# Changing a nanobody against 2-iminobutanoate/2-iminopropanoate deaminase

Our target was 2-iminobutanoate/2-iminopropanoate deaminase: MEITRLHVGKRLSEVAIHNNTIYLAGQIAEDTTQGIVGQTREVLGHVDRLLMEAGSDKTCILSCQIYIADMKDFDGMNEVWDDWVASGHTPPRATVEAKLANPACLVEIVIIAAER

Our starting nanobody, numbered sequentially along the chain: QVQLQESGGGLVQAGGSLRLSCAASGSTSGLSYTGWYRQAPGKQRELLASIIGPSRLKYADSVKDRFTISRDNAKNTVYLQINSLKPEDTAVYYCNSSIGREGGKYLEYWGQGTQVTVSS

A model of the two together, with the target as the first chain:
Amino acid sequence: MEITRLHVGKRLSEVAIHNNTIYLAGQIAEDTTQGIVGQTREVLGHVDRLLMEAGSDKTCILSCQIYIADMKDFDGMNEVWDDWVASGHTPPRATVEAKLANPACLVEIVIIAAER
Amino acid sequence: QVQLQESGGGLVQAGGSLRLSCAASGSTSGLSYTGWYRQAPGKQRELLASIIGPSRLKYADSVKDRFTISRDNAKNTVYLQINSLKPEDTAVYYCNSSIGREGGKYLEYWGQGTQVTVSS
């Protein structure tokens, strides 16, 4: 099966699709002056859009890895997540603290999903 | 900066066909997705067909036997062939595309729309 790539740049692609499985690049906020709630909303909006472009949606997420710069933000991230996640279709999720590549980023989310 | 322009709409009798065009201009090299949508007055915008990456196609079940999406890369144009038209296909038809960044800002583009009116 061929690999379909979306939004191909010099260093990375935002999406790769292979064998009915969708892989998203790590998603971060653009406006990093926001706190954890604002940044998480942006990140999840990017996830929603990229999954839609790939022919899927958040009900089809197979794996979710969350990186938070500081675990003090765990509750704020979850406030946004709990409002966003598809009832009855919550994905497997792991959340860990990590030093992110851009120090102003508070959260990064990596998604693998199935095609719808 | 990308600009999308739809064309090819018009008045057509039931059973007829039209070919809609979505021409992209400007900084188009980053576009990976094009979706065709329609919106009738008072209704929600609905996705009809999409080209995902270089060749992957998807269709809404309601139109997959009548509508065909295609692309001419030389012209930076995506087409929607709409056949066996019915009065319920009357709507403004829009195309949508996007440019993503390296996990950053996501730029979405919509055209102005082209009206399709199907008479009985």

Every structure and every shift in binding here was computed, not measured.

## p.Ser97Tyr and p.Lys105Asn

We began in CDR3, where Ser97 grazed target Arg49 and Lys105 rested against target Glu30. In this mutant, predicted recognition of the target was poorer. Tyr97 added no real contact, Asn105 hardly reached Glu30, and binder Gly100 lost its backbone hydrogen bond to target His7. Removing a long, positive side chain beside a glutamate may have hurt, despite new polar contacts from binder Arg101.

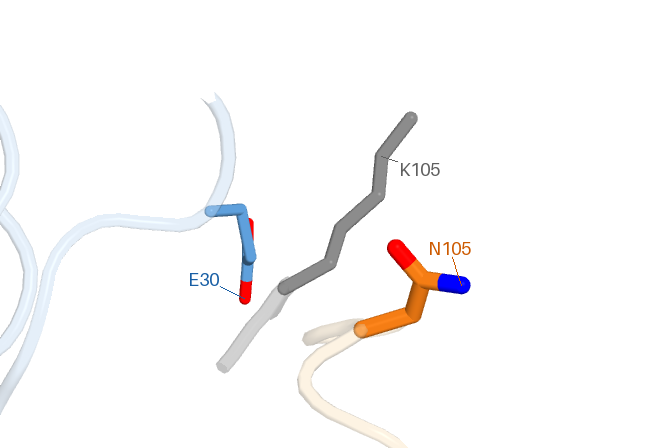
Here is p.Lys105Asn beside target Glu30, with the old side chain gray, the new one orange and target residues blue. These views use one predicted model apiece and draw its polar contacts as dashes; the text follows the consensus of the predictions, so the two can differ.

## p.Asn96Tyr, p.Ser97Tyr and p.Arg101His

Asn96 hydrogen-bonded to target Arg49, while Ser97 and Arg101 only brushed target Arg49 and Glu14, respectively. The modelled interface was plausibly less stable than the parent's. Tyr96 did not keep the hydrogen bond, and binder Tyr106 lost its own to Arg49. Bulky rings perhaps disrupted this polar patch.

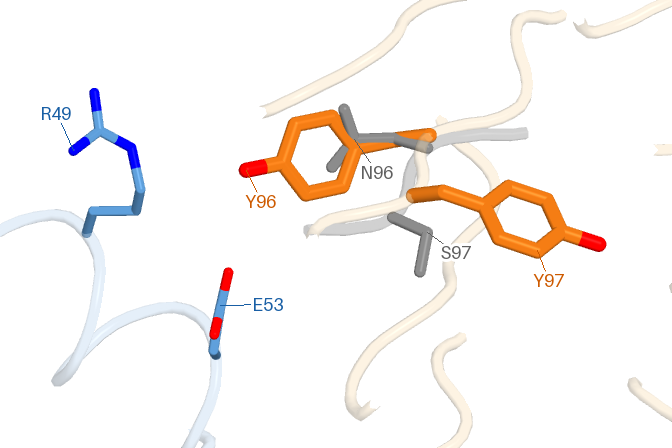
The changes p.Asn96Tyr and p.Ser97Tyr appear with target Arg49 and Glu53.

## p.Ser98Asp and p.Lys105Arg

Ser98 hydrogen-bonded to target Glu53, and Lys105 lay against target Glu30. This mutant showed greatly reduced predicted binding, with no reliable placement on the target. Aspartate would put a negative charge beside Glu53, a plausible problem, though we could not separate the two changes.

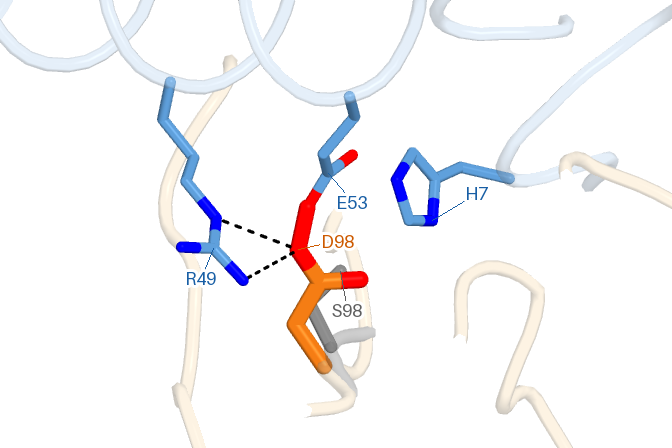
We see p.Ser98Asp with target His7, Arg49 and Glu53.

## p.Tyr33Trp and p.Arg56Gly

Tyr33, in CDR1, sat against target Met52 and Glu53. Arg56, in CDR2, touched target Ile17 and formed a salt bridge with Glu115. The prediction was a binder likely far looser than the parent, and no dependable complex emerged. Glycine cannot supply that salt bridge, and tryptophan may have been too large.

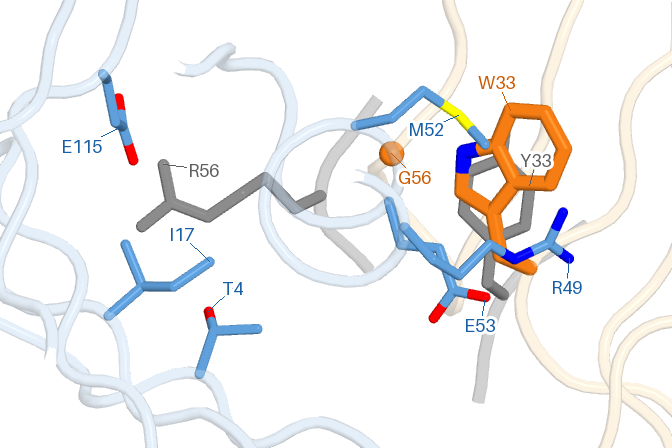
Target Ile17, Met52, Glu53 and Glu115 accompany p.Tyr33Trp and p.Arg56Gly.

## p.Ser32Asp and p.Gly103Tyr

Ser32 touched target Leu6 and hydrogen-bonded to the backbone of His7; Gly103 skimmed target Ile28. Basically, the pair left predicted binding about where it was, and we kept the parent. Asp32 preserved the serine's contacts and added a hydrogen bond to His7, while Tyr103 found no lasting partner. Another small polar residue apparently suited position 32.

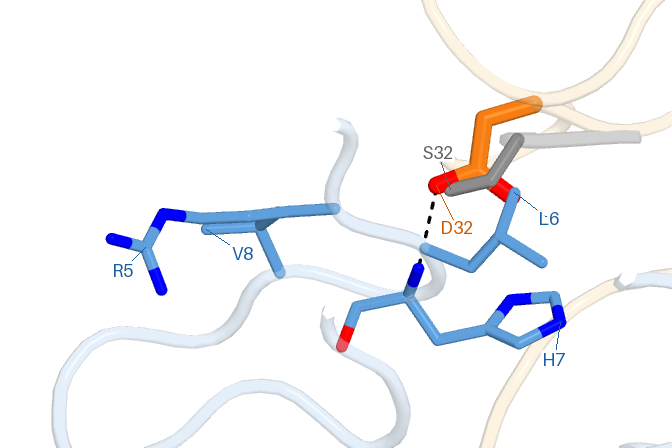
This is p.Ser32Asp beside target Arg5, Leu6, His7 and Val8.

## p.Gly30Ser and p.Leu57Thr

Gly30, in CDR1, just reached target His7, and Leu57, in CDR2, had no regular contact. The prediction for this pair: a better binder, which became the parent. Neither new residue gained a contact. Instead, binder Tyr106 traded target Arg49 and Glu53 for hydrogen bonds to Glu14 and Gln27. The effect may have been indirect, through loop shape.

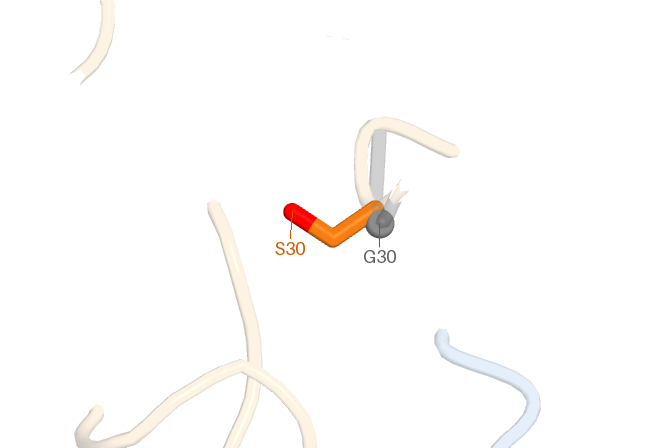
The change p.Gly30Ser is shown, with no target residue near enough to draw.

## p.Ile52Lys and p.Lys105Arg

Ile52, in CDR2, nestled against target Leu6, Glu53 and Ala54, while Lys105 still met target Glu30. Predicted recognition was much poorer in this mutant, which had no trustworthy pose. Lysine may have brought charge into a partly nonpolar spot, but p.Lys105Arg had now appeared in two severe losses and was also suspect.

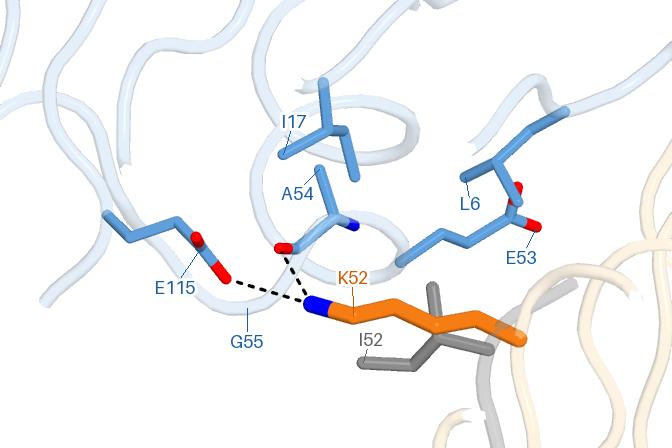
Here p.Ile52Lys appears with target Leu6, Ile17, Glu53 and Ala54.

## p.Pro54Gly and p.Gly100Tyr

Pro54 made glancing contact with target Thr4, and Gly100 hydrogen-bonded through its backbone to target His7. The computed interface was plausibly more stable, so both changes went forward. Tyr100 packed among target His7, Glu14, His46, Arg49 and Leu50, and binder Gly104 gained a backbone hydrogen bond to His46. The ring probably filled space that glycine left empty, although Gly54, itself out of contact, may have helped.

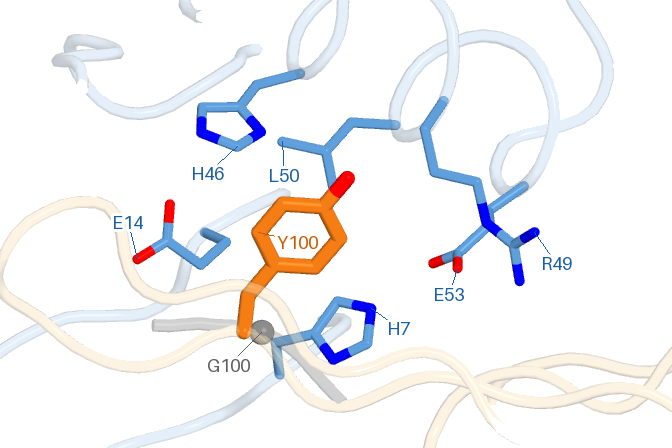
We see p.Gly100Tyr among target His7, Glu14, His46, Arg49 and Leu50.

## p.Ser55Gly and p.Leu107Asn

Neither Ser55 in CDR2 nor Leu107 in CDR3 touched the target consistently. The mutant showed sharply reduced predicted binding and could not be placed with confidence. The contacts did not explain this.

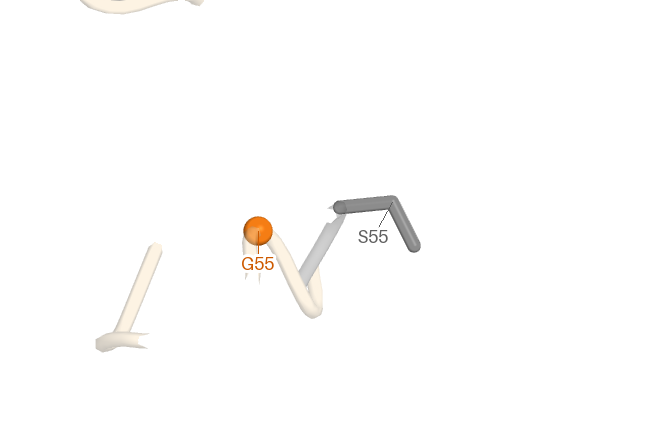
This view of p.Ser55Gly has no target residue within drawing range.

## p.Ser55Gly, p.Leu107Asn and p.Glu108Leu

Now the same two noncontacting positions changed along with Glu108, which formed a salt bridge to target Arg49. The binder was predicted to be far looser than the parent, again without a credible pose. Since the pair had already fared this way, we could not blame losing the salt bridge.

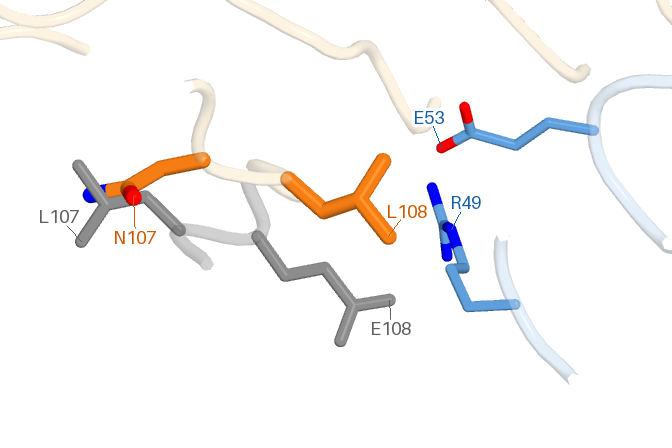
The changes p.Glu108Leu and p.Leu107Asn are laid onto the parent's pose, with target Arg49 and Glu53.

## p.Tyr100Ser and p.Tyr106Asn

Tyr100 lay among target His7, Glu14, His46, Arg49 and Leu50, and Tyr106 against His46 and Arg49. Basically, predicted binding hardly moved, and the parent stayed. Ser100 made a backbone hydrogen bond to His7, Asn106 hydrogen-bonded to His46, and binder Glu102 gained a backbone bond to Glu14. Polar contacts seemingly offset the lost packing, so neither ring was indispensable.

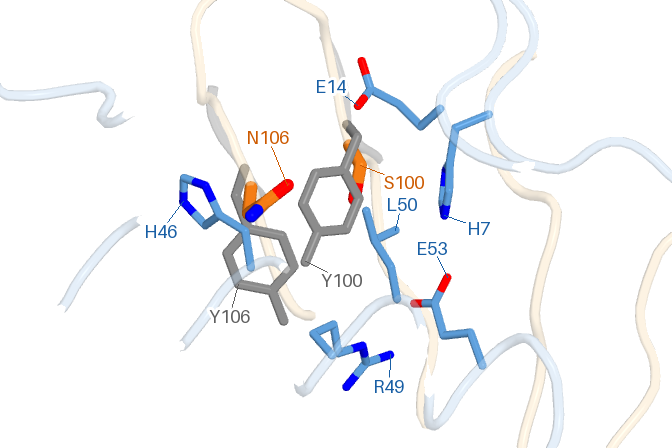
Target His7, Glu14, His46 and Arg49 appear with p.Tyr100Ser and p.Tyr106Asn.

## p.Ser55Gly and p.Ile99Arg

Ser55 had no stable target contact, and Ile99 only grazed target His7. The prediction here: essentially no change in binding, and no new parent. Gly55 stayed out of contact and Arg99 remained marginal, which may explain the tolerance. Glycine at 55 was thus not always damaging.

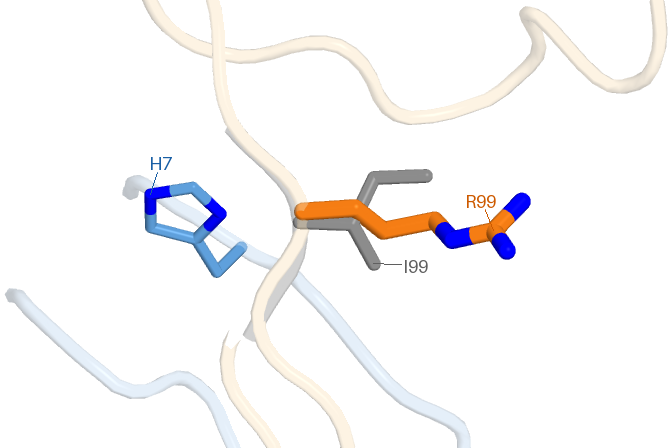
Here is p.Ile99Arg near target His7.

## p.Ile99Arg, p.Leu107Asn and p.Glu108Leu

Ile99 brushed target His7, Leu107 had no steady partner, and Glu108 paired with target Arg49. Predicted recognition was better in this mutant, and it became the parent. Leu108 packed against Arg49, plausibly using the nonpolar stretch of the arginine side chain, while Arg99 and Asn107 added no contacts. Notice that the same changes at 107 and 108 had fared badly alongside Gly55 and Ile99. Context evidently mattered, and no single change earned the credit.

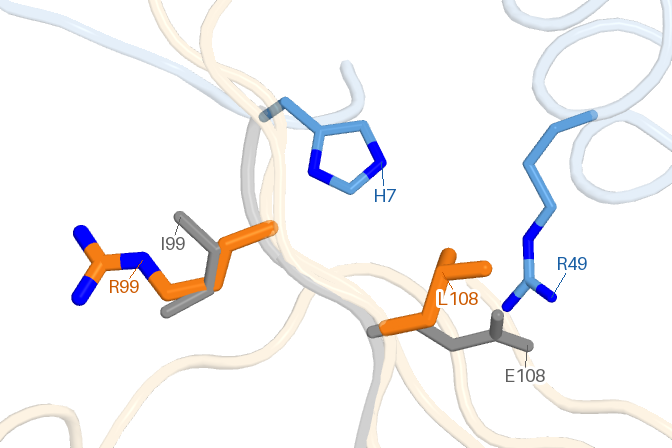
We see p.Glu108Leu and p.Ile99Arg with target His7 and Arg49.

## p.Ser97Asp and p.Arg99His

Ser97 and Arg99 only skimmed target Arg49 and His7, respectively. The modelled interface was plausibly far less stable, with no convincing pose. Such light contacts did not explain the loss, though both residues flanked binder Ser98 and may have helped position it.

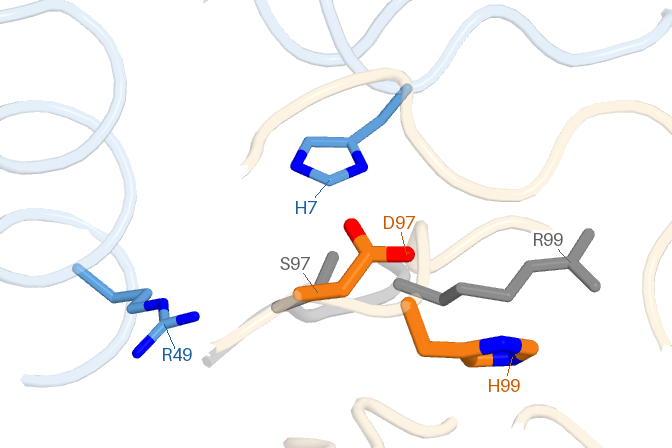
The changes p.Arg99His and p.Ser97Asp appear with target His7 and Arg49.

## p.Tyr33His and p.Glu102Gln

Tyr33 rested on target Met52 and Glu53, while Glu102 touched target Leu12 and formed a salt bridge with Arg11. This mutant showed reduced predicted binding. His33 no longer reached Met52, and neutral Gln102 abandoned Arg11 for target Glu14, Gly26 and Ile28. Binder Asn96 also lost its hydrogen bond to Arg49. The new contacts apparently did not repay those losses.

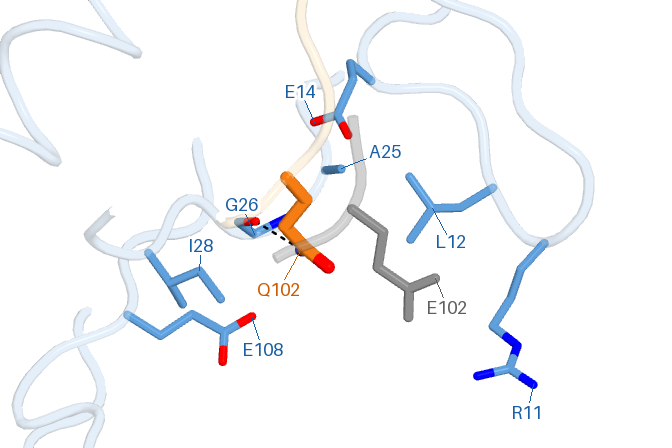
This is p.Glu102Gln with target Arg11, Leu12, Glu14, Gly26 and Ile28.

## p.Ser32Tyr, p.Ser98Asp and p.Gly103Ala

Ser32 engaged target Leu6 and His7, Ser98 hydrogen-bonded to target Glu53, and Gly103 lightly touched target residues 28 to 30. We got a binder predicted to be much looser than the parent, with no reliable pose. Repulsion between Asp98 and Glu53 was again plausible, as was crowding by Tyr32.

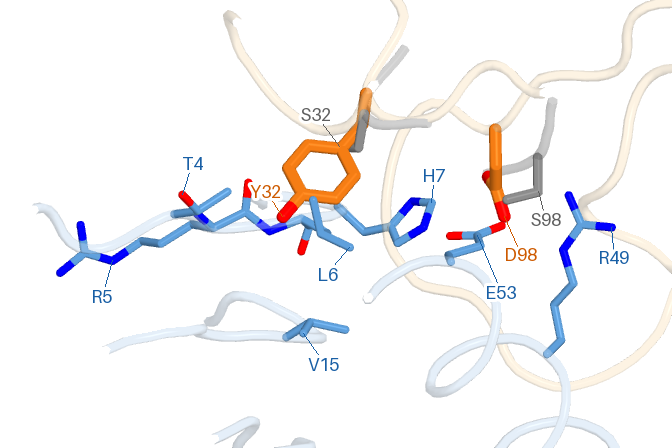
Here p.Ser32Tyr and p.Ser98Asp are laid onto the parent's pose, with target Leu6, His7, Arg49 and Glu53.

## p.Tyr33His and p.Ser98Leu

Tyr33 covered target Met52 and Glu53, and Ser98 hydrogen-bonded to that same glutamate. Basically, these changes pushed predicted binding steeply downward, leaving no dependable complex. Leucine carries no charge, so repulsion could not explain every loss involving position 98. The missing serine hydroxyl was a common thread, although His33 may also have contributed.

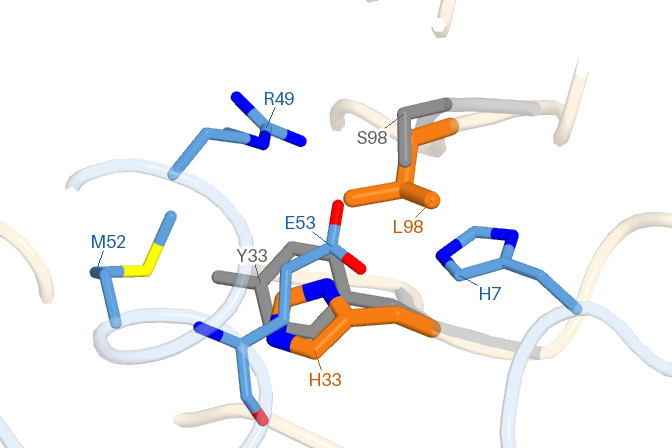
The changes p.Ser98Leu and p.Tyr33His are laid onto the parent's pose, with target Arg49, Met52 and Glu53.

## p.Tyr33Asn and p.Tyr106Gln

Tyr33 leaned on target Met52 and Glu53, and Tyr106 on target His46. The prediction: a much worse binder. The nanobody adopted a different pose, with Asn33 grazing target Glu30 and Gln106 hydrogen-bonding to the backbone of target His7 and Leu12. Since a mutant with an amide at 106 had been tolerated earlier, losing Tyr33 seemed the likelier cause.

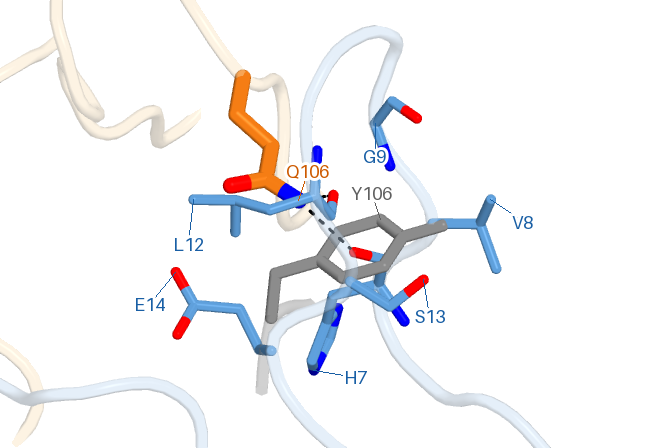
The parent is laid onto the new pose to show p.Tyr106Gln with target His7, Gly9 and Leu12.

## p.Tyr33Leu, p.Asn96Met and p.Tyr100Trp

Tyr33 contacted target Met52 and Glu53, and Asn96 hydrogen-bonded to target Arg49. Tyr100 filled its site between target His7 and His46, with a backbone bond to His7. Predicted recognition was far poorer, and the mutant could not be placed reliably. Losing the ring at 33, losing the amide at 96 or enlarging the ring at 100 could each have contributed.

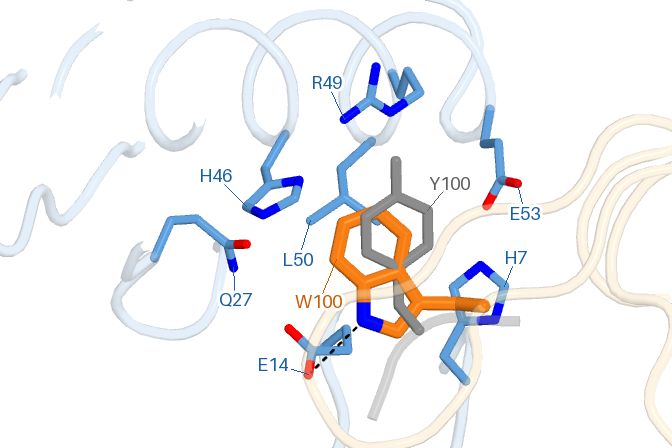
We see p.Tyr100Trp among target His7, Glu14, His46, Arg49 and Leu50.

## What this target wanted

The best design carried p.Gly30Ser, p.Pro54Gly, p.Leu57Thr, p.Ile99Arg, p.Gly100Tyr, p.Leu107Asn and p.Glu108Leu. Its interface was modelled with confidence, and its predicted binding was far better than at the start.

Its sequence was: QVQLQESGGGLVQAGGSLRLSCAASGSTSSLSYTGWYRQAPGKQRELLASIIGGSRTKYADSVKDRFTISRDNAKNTVYLQINSLKPEDTAVYYCNSSRYREGGKYNLYWGQGTQVTVSS

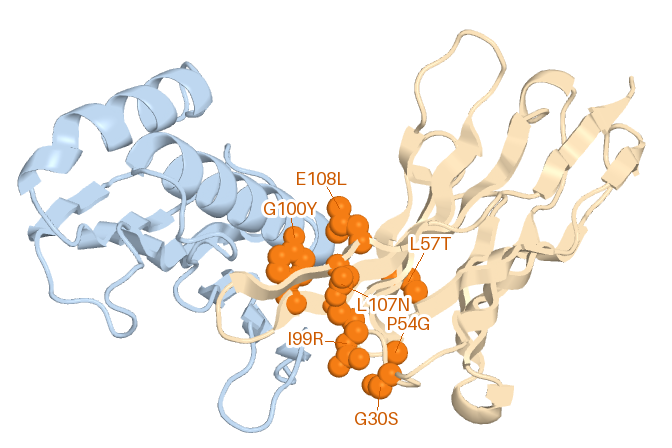
The whole final complex shows the target in pale blue and the binder in pale orange, with side chains that differ from the start as orange spheres.

So what did the predictions favor? Changes always came in groups, so these preferences were inferences. Along the target helix bearing Arg49, Met52 and Glu53, they favored binder Tyr33 for packing and small hydrogen-bonding residues, Asn96 and Ser98, for the charged side chains. Every mutant replacing one of these fared worse. Binder Leu108 could meet Arg49 through packing, without a salt bridge.

Around target Leu6 and His7, the predictions favored a small polar residue at binder position 32 and nonpolar Ile52. Binder Tyr100 filled the space between target His7 and His46, and Tyr106 rested on His46, though serine and asparagine together did about as well. Complementary charges completed the interface: binder Arg56 and Lys58 with target Glu115, binder Glu102 with target Arg11, and binder Lys105 beside target Glu30.

What the predictions argued for avoiding was negative charge or bulk at binder position 98, lysine at 52, removing the charge at 56 or 102, and replacing Ser97 or Lys105. They also favored judging loop changes in combination, because even residues away from the target could accompany large shifts in predicted binding.